# Design review: a nanobody against the Clostridium tetani head-tail adaptor protein

The target is the head-tail adaptor protein from Clostridium tetani.

Target sequence: MFYKHTMSLWNKGKKYLDKIKQVHYKETELVTNFKCDIQPLTQEKALGIYGITQACSHVIYMDLVPFLIVNEQVLKRNGNTYEIVKVVEWEEEEDPDFNYKEVVINEIH

Starting nanobody sequence: QLQLVESGGGLVQAGGSMRLSCAASRNHYLGLMGWHRQAPGKQRELVAKILGSVEFYADSVKGRFTISRDNTKNTVYLQMNSLKVEDTAVYYCAALDTIDKQLYWGQGTQVTVSS

Modelled complex:
């Protein structure tokens, strides 16, 4: 697949307080600029396809990858940060041409 | 439960064009969709697939074939241009139903390219 976009995967890490006692996280980049296709996702489609009633903004399509994507992580692209809502994988040994991953995400501030 | 129905196959002269259609039997949310083909005496091979806005083509058809989908009709198309005798095969539609996570295949449509 010739994916049109890239995103970066970050671990949130430990909480800490800055000098004015605001909460921050010691984020670390886990994967830089992996290939994917990011598309808007309406709340209607999120419910119908994934059974999601939580806030969500986008879905990403990507190949299966050797690294994990889990809810404690965040995705970043073009200065935006996205929380991970749900990961759906398709893996078929006899038809690897149909193997891929969908990740439902929500843009945060 | 999902049924895929291919149409548009038939006989065409080399250098000609043909458009295949594959319609899902009901409105499902389909993920990856694609076309495979199998020529006599050969293994089935991927021709093209589409996921979201992303397309993939086998090297043998790049620049000649175009895959597209109409999400309002749950239909995938294969536009085949500059057809060659080597394109003669049974063409199969495939789709992944994202709700039940099952891969579905159509029954196939014959494409015959004569010189």
């Amino acid at each position: 697949m010739f994916y049109k976009h890239t995103m970066s995967l970050w671990n949130k890490g430990k909480k800490y307080l800055d000098k004015i006692k605001q909460v921050h996280y010691k984020e670390t980049e886990l994967v830089t600029n992996f290939k994917c296709d990011i598309q808007p996702l309406t709340q209607e489609k999120a419910l119908g396809i994934y059974g999601i009633t939580q806030a969500c903004s986008h879905v990403i399509y990507m190949d299966l990858v050797p690294f994990l994507i889990v809810n404690e992580q965040v995705l970043k692209r073009n200065g935006n940060t996205y929380e991970i809502v749900k990961v759906v994988e398709w893996e078929e040994e006899e038809d690897p041409d149909f193997n891929y991953k969908e990740v439902v995400i929500n843009e945060i501030h | 439960q999902l049924q895929l129905v291919e149409s548009g196959g038939g006989l065409v002269q080399a250098g000609g064009s043909m458009r295949l259609s594959c319609a899902a039997s009901r409105n499902h949310y389909l993920g990856l969709m694609g076309w495979h083909r199998q020529a006599p005496g050969k293994q089935r091979e991927l021709v093209a697939k589409i996921l979201g806005s992303v397309e993939f083509y086998a090297d043998s058809v790049k620049g000649r074939f175009t895959i597209s989908r109409d999400n309002t009709k749950n239909t995938v198309y294969l536009q085949m241009n500059s057809l060659k005798v080597e394109d003669t095969a049974v063409y199969y539609c495939a789709a992944l139903d994202t709700i039940d996570k099952q891969l579905y295949w159509g029954q196939g449509t014959q494409v015959t390219v004569s010189s």

All structures and binding outcomes described here are computed predictions, not measurements.

## CDR2 and the target's N-terminus

The first candidate changes Val54 to Trp in the binder's CDR2 (numbering is sequential along each chain). The valine rests against target Met1, Phe2, Tyr3 and Asp37. The substitution is predicted to diminish binding sharply, and the starting sequence remains the working design. No reliable bound arrangement emerges, possibly because the indole ring is too large for this site.

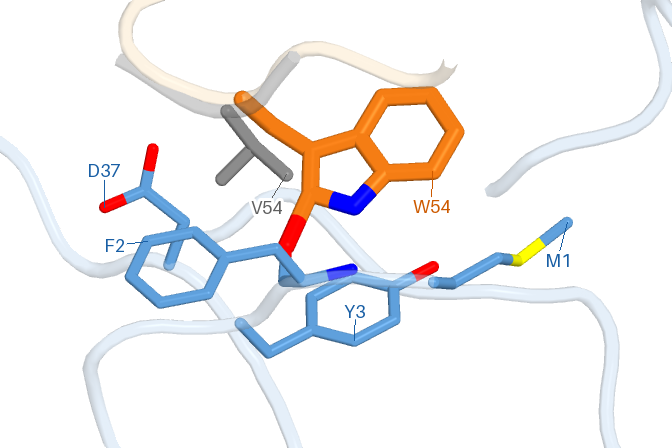
Val54 to Trp, with the old side chain in gray, the new one in orange, and target Met1, Phe2, Tyr3 and Asp37 in blue. These views use one predicted model apiece and draw its polar contacts as dashes; some don't hold up in repeat predictions, and the text doesn't count them.

## CDR3, CDR1 and the surface around the aromatic patch

Ile99 to Tyr replaces a CDR3 residue that only grazes Gly48 and Ile49 on a target helix. Predicted binding is essentially unchanged, so isoleucine stays. The tyrosine finds no lasting partner, which suggests that its added surface goes unused.

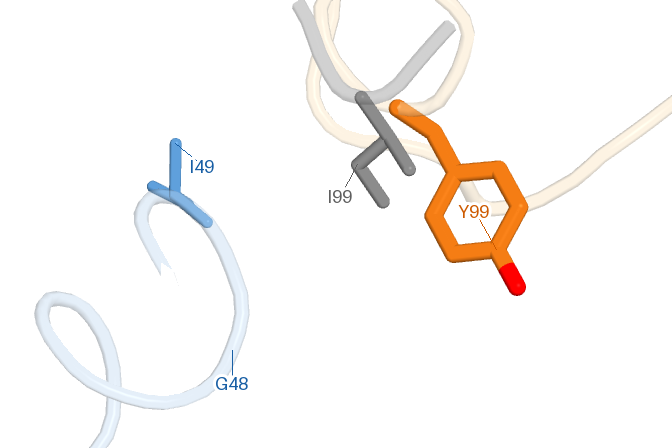
Ile99 to Tyr, shown with target Gly48 and Ile49.

Also in CDR3, Leu103 to Thr shortens a side chain that lies against target Phe98. This is predicted to diminish binding and is dropped. The resulting complex is too uncertain to read contacts from, but a small polar residue probably covers the phenyl ring less well than leucine.

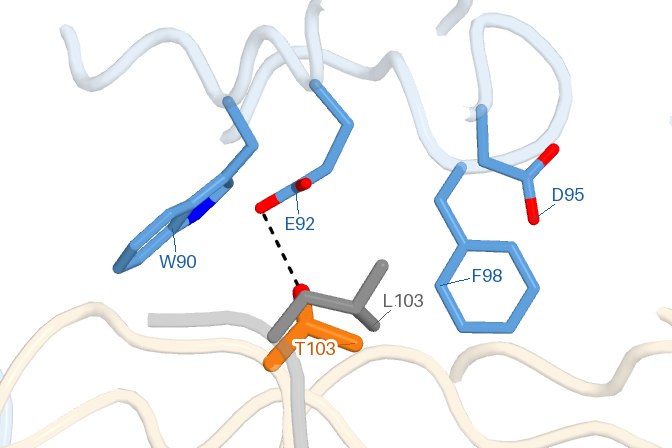
Leu103 to Thr, shown with target Trp90, Glu92, Asp95 and Phe98.

Leu96 to Thr makes the same exchange where CDR3 meets target Trp90 and Tyr100. It is predicted to boost binding and enters the working design. Threonine keeps both contacts, reaches target Phe98 and hydrogen-bonds to target Tyr100. Nearby, binder Thr98 settles against target Ile49 and Tyr50, while binder Lys101 leaves Trp90. The likely advantage is a compact side chain that fits among the rings and offers the tyrosine a polar partner.

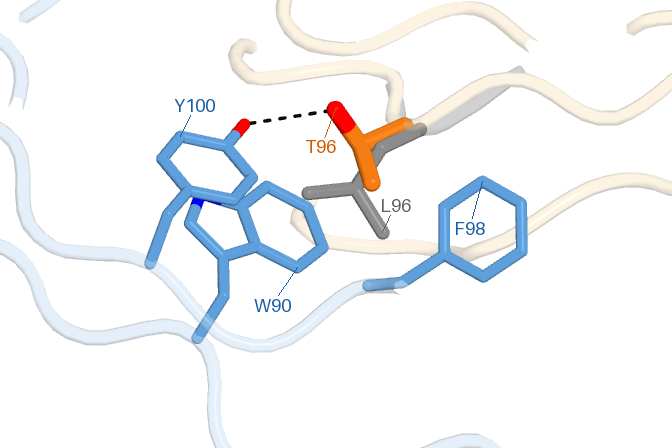
Leu96 to Thr, shown with target Trp90, Phe98 and Tyr100.

In CDR1, Leu32 to Ile reshapes a side chain touching target Phe98 and Tyr100. The prediction is diminished binding, and leucine is retained. Isoleucine touches the same residues, and binder Lys101 and Leu103 even gain contact with target Trp90, so the contacts do not explain the loss. Branching closer to the backbone may fit less comfortably.

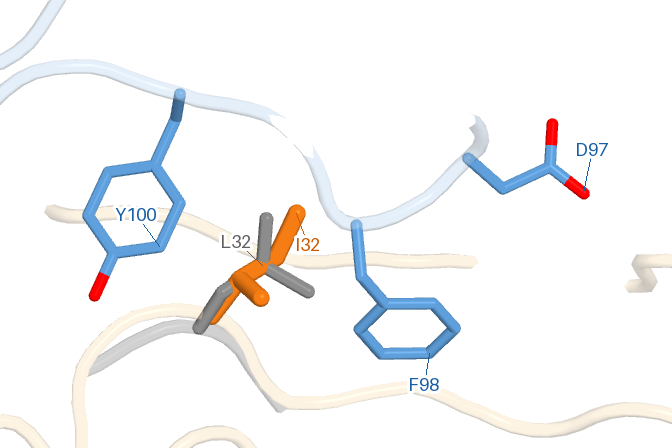
Leu32 to Ile, shown with target Asp97, Phe98 and Tyr100.

## CDR2 beside target Phe2 and Asp37

Val54 to Ala trims the binder side chain that meets target Met1, Phe2, Tyr3 and Asp37. This candidate is predicted to boost binding and becomes the working design. Alanine touches only Tyr3 and Asp37, but binder Glu55 now forms a backbone-to-backbone hydrogen bond with target Phe2. Binder Ser53 loses its bond to target Gln39, and binder Thr98 its contact with target Tyr50. A smaller residue plausibly lets the backbones approach and pair, which also fits the tryptophan result.

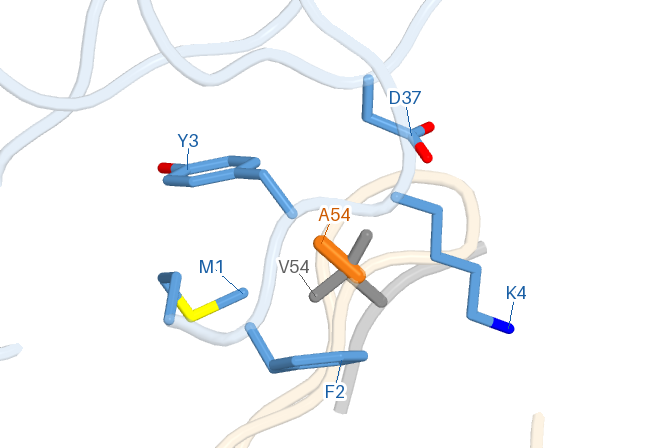
Val54 to Ala, shown with target Met1, Phe2, Tyr3, Lys4 and Asp37.

Ser53 to Gly removes a CDR2 side chain that touches target Lys4 and hydrogen-bonds to target Asp37, while the serine's backbone bonds to both. Predicted binding holds level, and serine stays. Glycine keeps just the backbone bond to Asp37, suggesting that the hydroxyl contributes little overall.

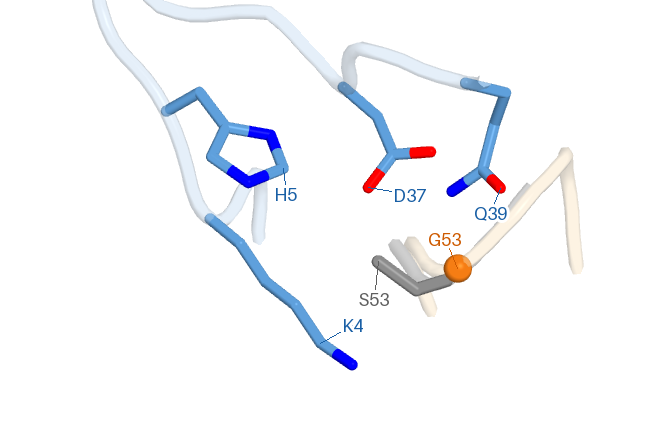
Ser53 to Gly, shown with target Lys4, His5, Asp37 and Gln39.

Glu55 to Thr alters the binder residue whose backbone pairs with target Phe2. The substitution has no clear effect on predicted binding and is not adopted. The pairing persists, as is reasonable for a bond that uses no side-chain atoms.

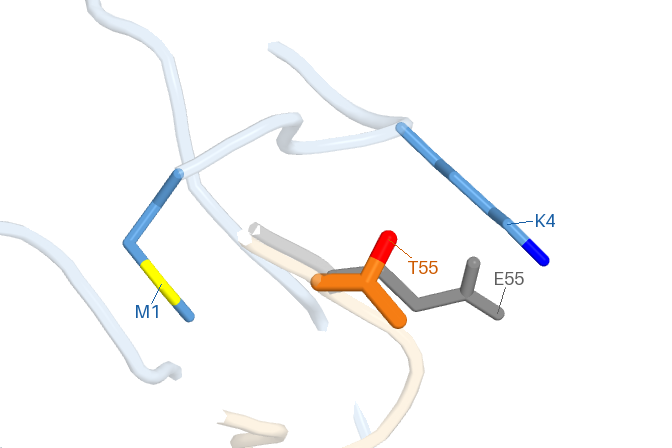
Glu55 to Thr, shown with target Met1 and Lys4.

## CDR3 and CDR2 along the target's strands

Lys101 to Arg keeps the positive charge on a CDR3 residue that, in the working design, again leans on target Trp90. Modelled binding is about the same, so lysine remains. Arginine preserves that contact and adds a salt bridge to target Glu102. The cost of drawing both charges out of water may cancel the gain.

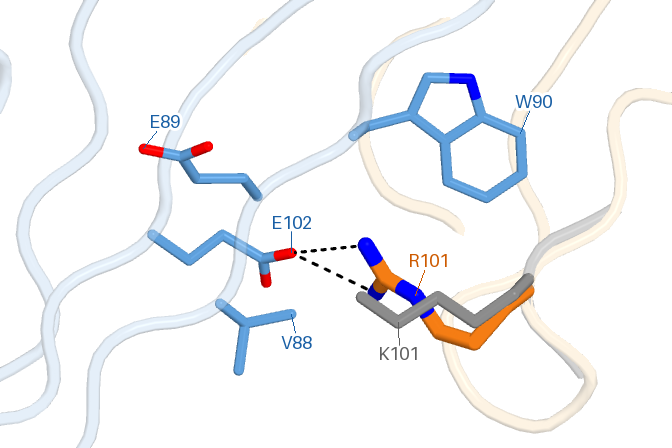
Lys101 to Arg, shown with target Val88, Glu89, Trp90 and Glu102.

Ser53 to Asp places an acid where CDR2 hydrogen-bonds to target Lys4 and Asp37. It is predicted neither to boost nor to diminish binding, and is set aside. Aspartate keeps the backbone bond to Asp37 and gains a bond to target Gln39, but sits near Asp37's like charge. Binder Thr98 picks up target Tyr50 and Glu102, while binder Ala54 and Lys101 lose target Asp37 and Trp90, respectively. These gains and losses seem to balance.

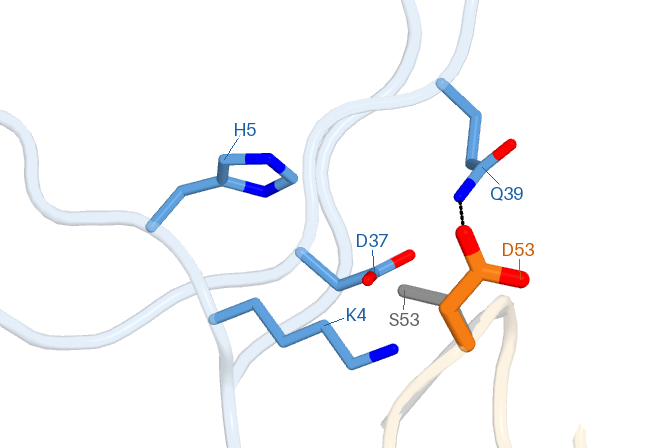
Ser53 to Asp, shown with target Lys4, His5, Asp37 and Gln39.

Gln102 to Ile puts a hydrophobic side chain at a CDR3 position that just brushes target Trp90. Predicted binding hardly moves, and glutamine is kept. Isoleucine's contact is equally marginal, so the position probably lies too far out to exploit the ring.

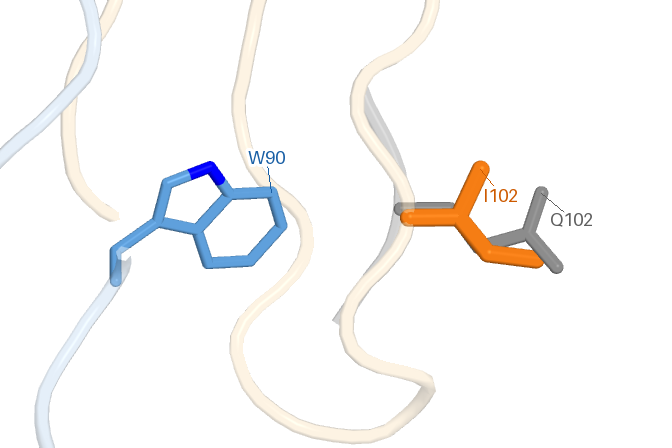
Gln102 to Ile, shown with target Trp90.

Thr98 to Gln lengthens a CDR3 residue in only faint contact with target Ile49, Tyr100 and Glu102. A boost in binding is predicted, and the substitution joins Thr96 and Ala54 in the working design. Glutamine lies against Ile49 and hydrogen-bonds to Glu102, and binder Ile99 also closes onto Ile49. The extra reach apparently lets one side chain engage both helix and strand.

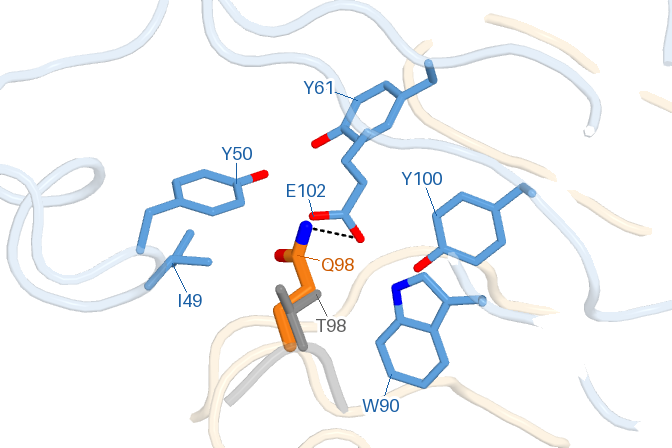
Thr98 to Gln, shown with target Ile49, Tyr50, Tyr61, Trp90, Tyr100 and Glu102.

## The target's helix and N-terminal segment

Tyr29 to Glu exchanges a ring for an acid in CDR1, where the tyrosine now rests on target Lys45 and Ile49. Computed binding stays level, and tyrosine remains. Glutamate keeps both contacts and forms a salt bridge with Lys45, but binder Ile99 leaves Ile49 and binder Ser53 loses its backbone bond to target Lys4. The new charge pair may merely offset what is given up.

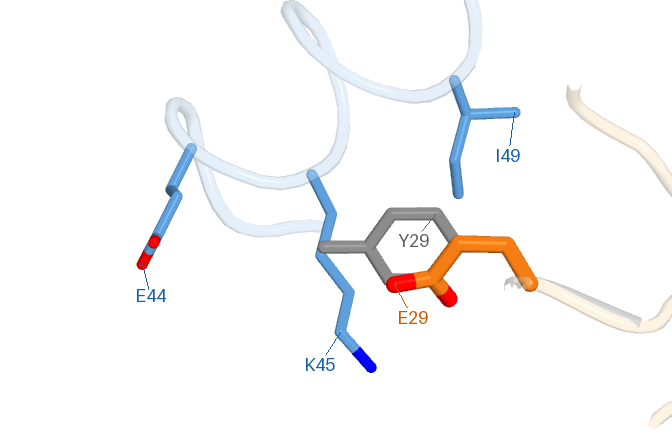
Tyr29 to Glu, shown with target Glu44, Lys45 and Ile49.

Phe56 to Tyr adds a hydroxyl to the CDR2 ring covering target Met1. The candidate is predicted to bind much as before and is not carried forward. The ring still covers Met1, and the hydroxyl appears to find no partner. Binder Ser53 loses its backbone bond to target Lys4, and binder Ile99 its contact with target Ile49, at no evident cost.

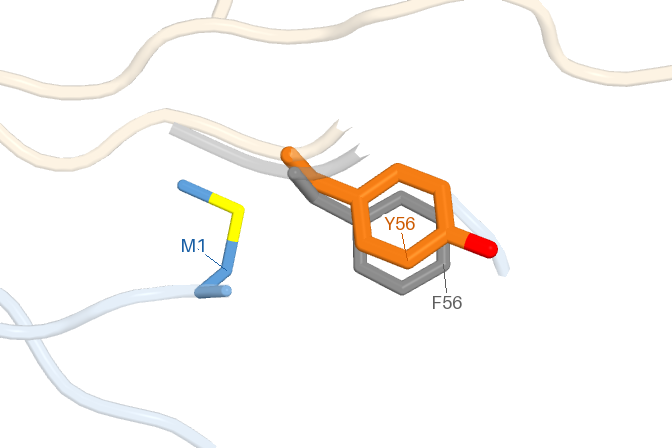
Phe56 to Tyr, shown with target Met1.

Ala54 to Arg introduces a long, positive side chain where CDR2 touches target Tyr3 and Asp37. It is predicted to diminish binding greatly, so alanine stays. Arginine spreads across target Met1 through Lys4 as well as Asp37, bonding to the Phe2 backbone, but comes close to the positive Lys4. Binder Glu55 loses its backbone pairing with Phe2, and binder Ser53 trades its hold on Lys4 for a bond to target Gln39. Bulk is the likely problem, as with tryptophan, and charge repulsion may compound it.

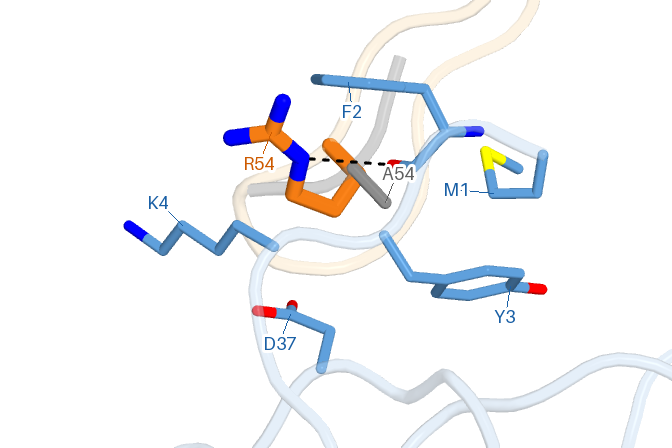
Ala54 to Arg, shown with target Met1, Phe2, Tyr3, Lys4 and Asp37.

Ser53 to Gly recurs, now in a binder carrying Gln98, and again removes the side chain contacting target Lys4 and Asp37. Predicted binding is effectively unaltered, and serine is retained. This time glycine keeps the backbone bonds to both residues, supporting the view that this position works mainly through its backbone.

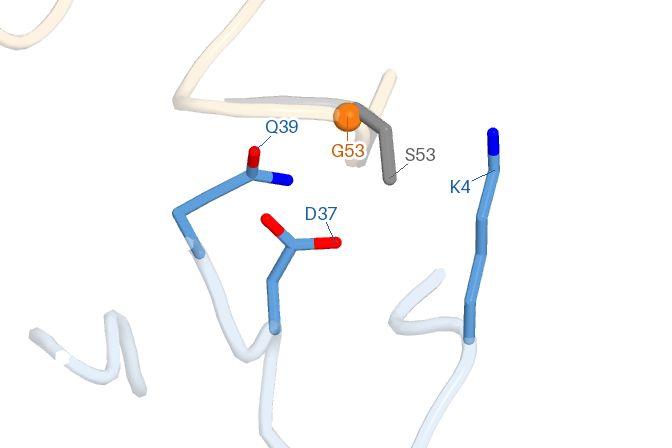
Ser53 to Gly, shown with target Lys4, Asp37 and Gln39.

Gln98 to Arg adds length and charge to the CDR3 residue spanning target Ile49 and Glu102. The substitution is predicted to diminish binding and is discarded. Arginine keeps the Ile49 contact, forms a salt bridge with Glu102 and hydrogen-bonds to target Tyr50 and Tyr61, while binder Ile99 slips off Ile49. These contacts do not readily explain the decline, though confining a large charged group may cost more than its bonds return.

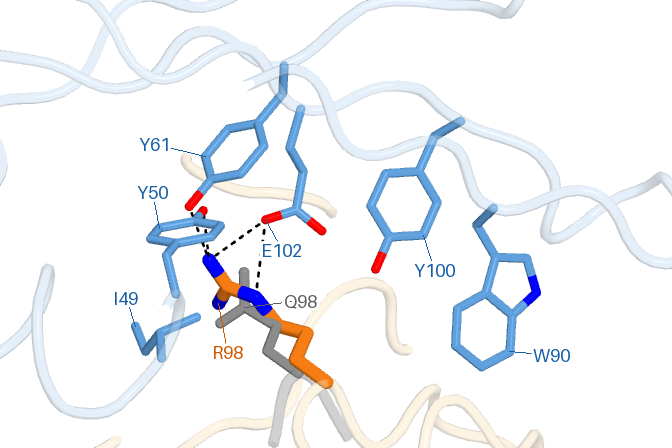
Gln98 to Arg, shown with target Ile49, Tyr50, Tyr61, Trp90, Tyr100 and Glu102.

## The whole interface

The best design combines Val54 to Ala, Leu96 to Thr and Thr98 to Gln. Together they are predicted to boost binding greatly over the starting nanobody, and the interface is modelled with confidence.

Final sequence: QLQLVESGGGLVQAGGSMRLSCAASRNHYLGLMGWHRQAPGKQRELVAKILGSAEFYADSVKGRFTISRDNTKNTVYLQMNSLKVEDTAVYYCAATDQIDKQLYWGQGTQVTVSS

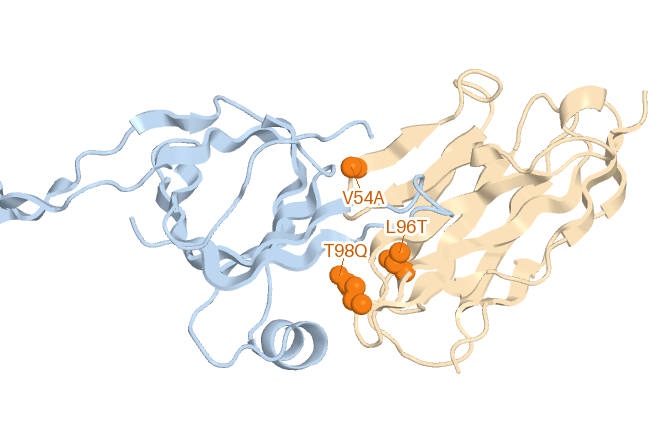
The final complex, with the target in pale blue, the binder in pale orange and the side chains that differ from the start as orange spheres.

The predictions favor close, mostly hydrophobic coverage of the target's aromatic patch of Trp90, Phe98 and Tyr100. Binder Leu32, His36, Ala94, Thr96, Leu103 and Trp105 surround Phe98, and binder Leu51 covers target Tyr61 and Tyr100. Leucine is preferred to isoleucine at binder position 32 and to threonine at 103, whereas 96 benefits from a small residue that can hydrogen-bond. At binder position 98, neutral glutamine reaches target Ile49 and Glu102 and fares better than threonine or arginine.

At the target's N-terminus, the predictions favor a small residue at binder position 54, flanked by backbone hydrogen bonds from 53 and 55, with either phenylalanine or tyrosine at 56 over target Met1. The substitutions tried at binder positions 29, 53, 55, 99, 101 and 102 make little difference. The main things to avoid are bulk at position 54 and reliance on added salt bridges, since those formed from binder positions 29, 98 and 101 bring no predicted gain in binding.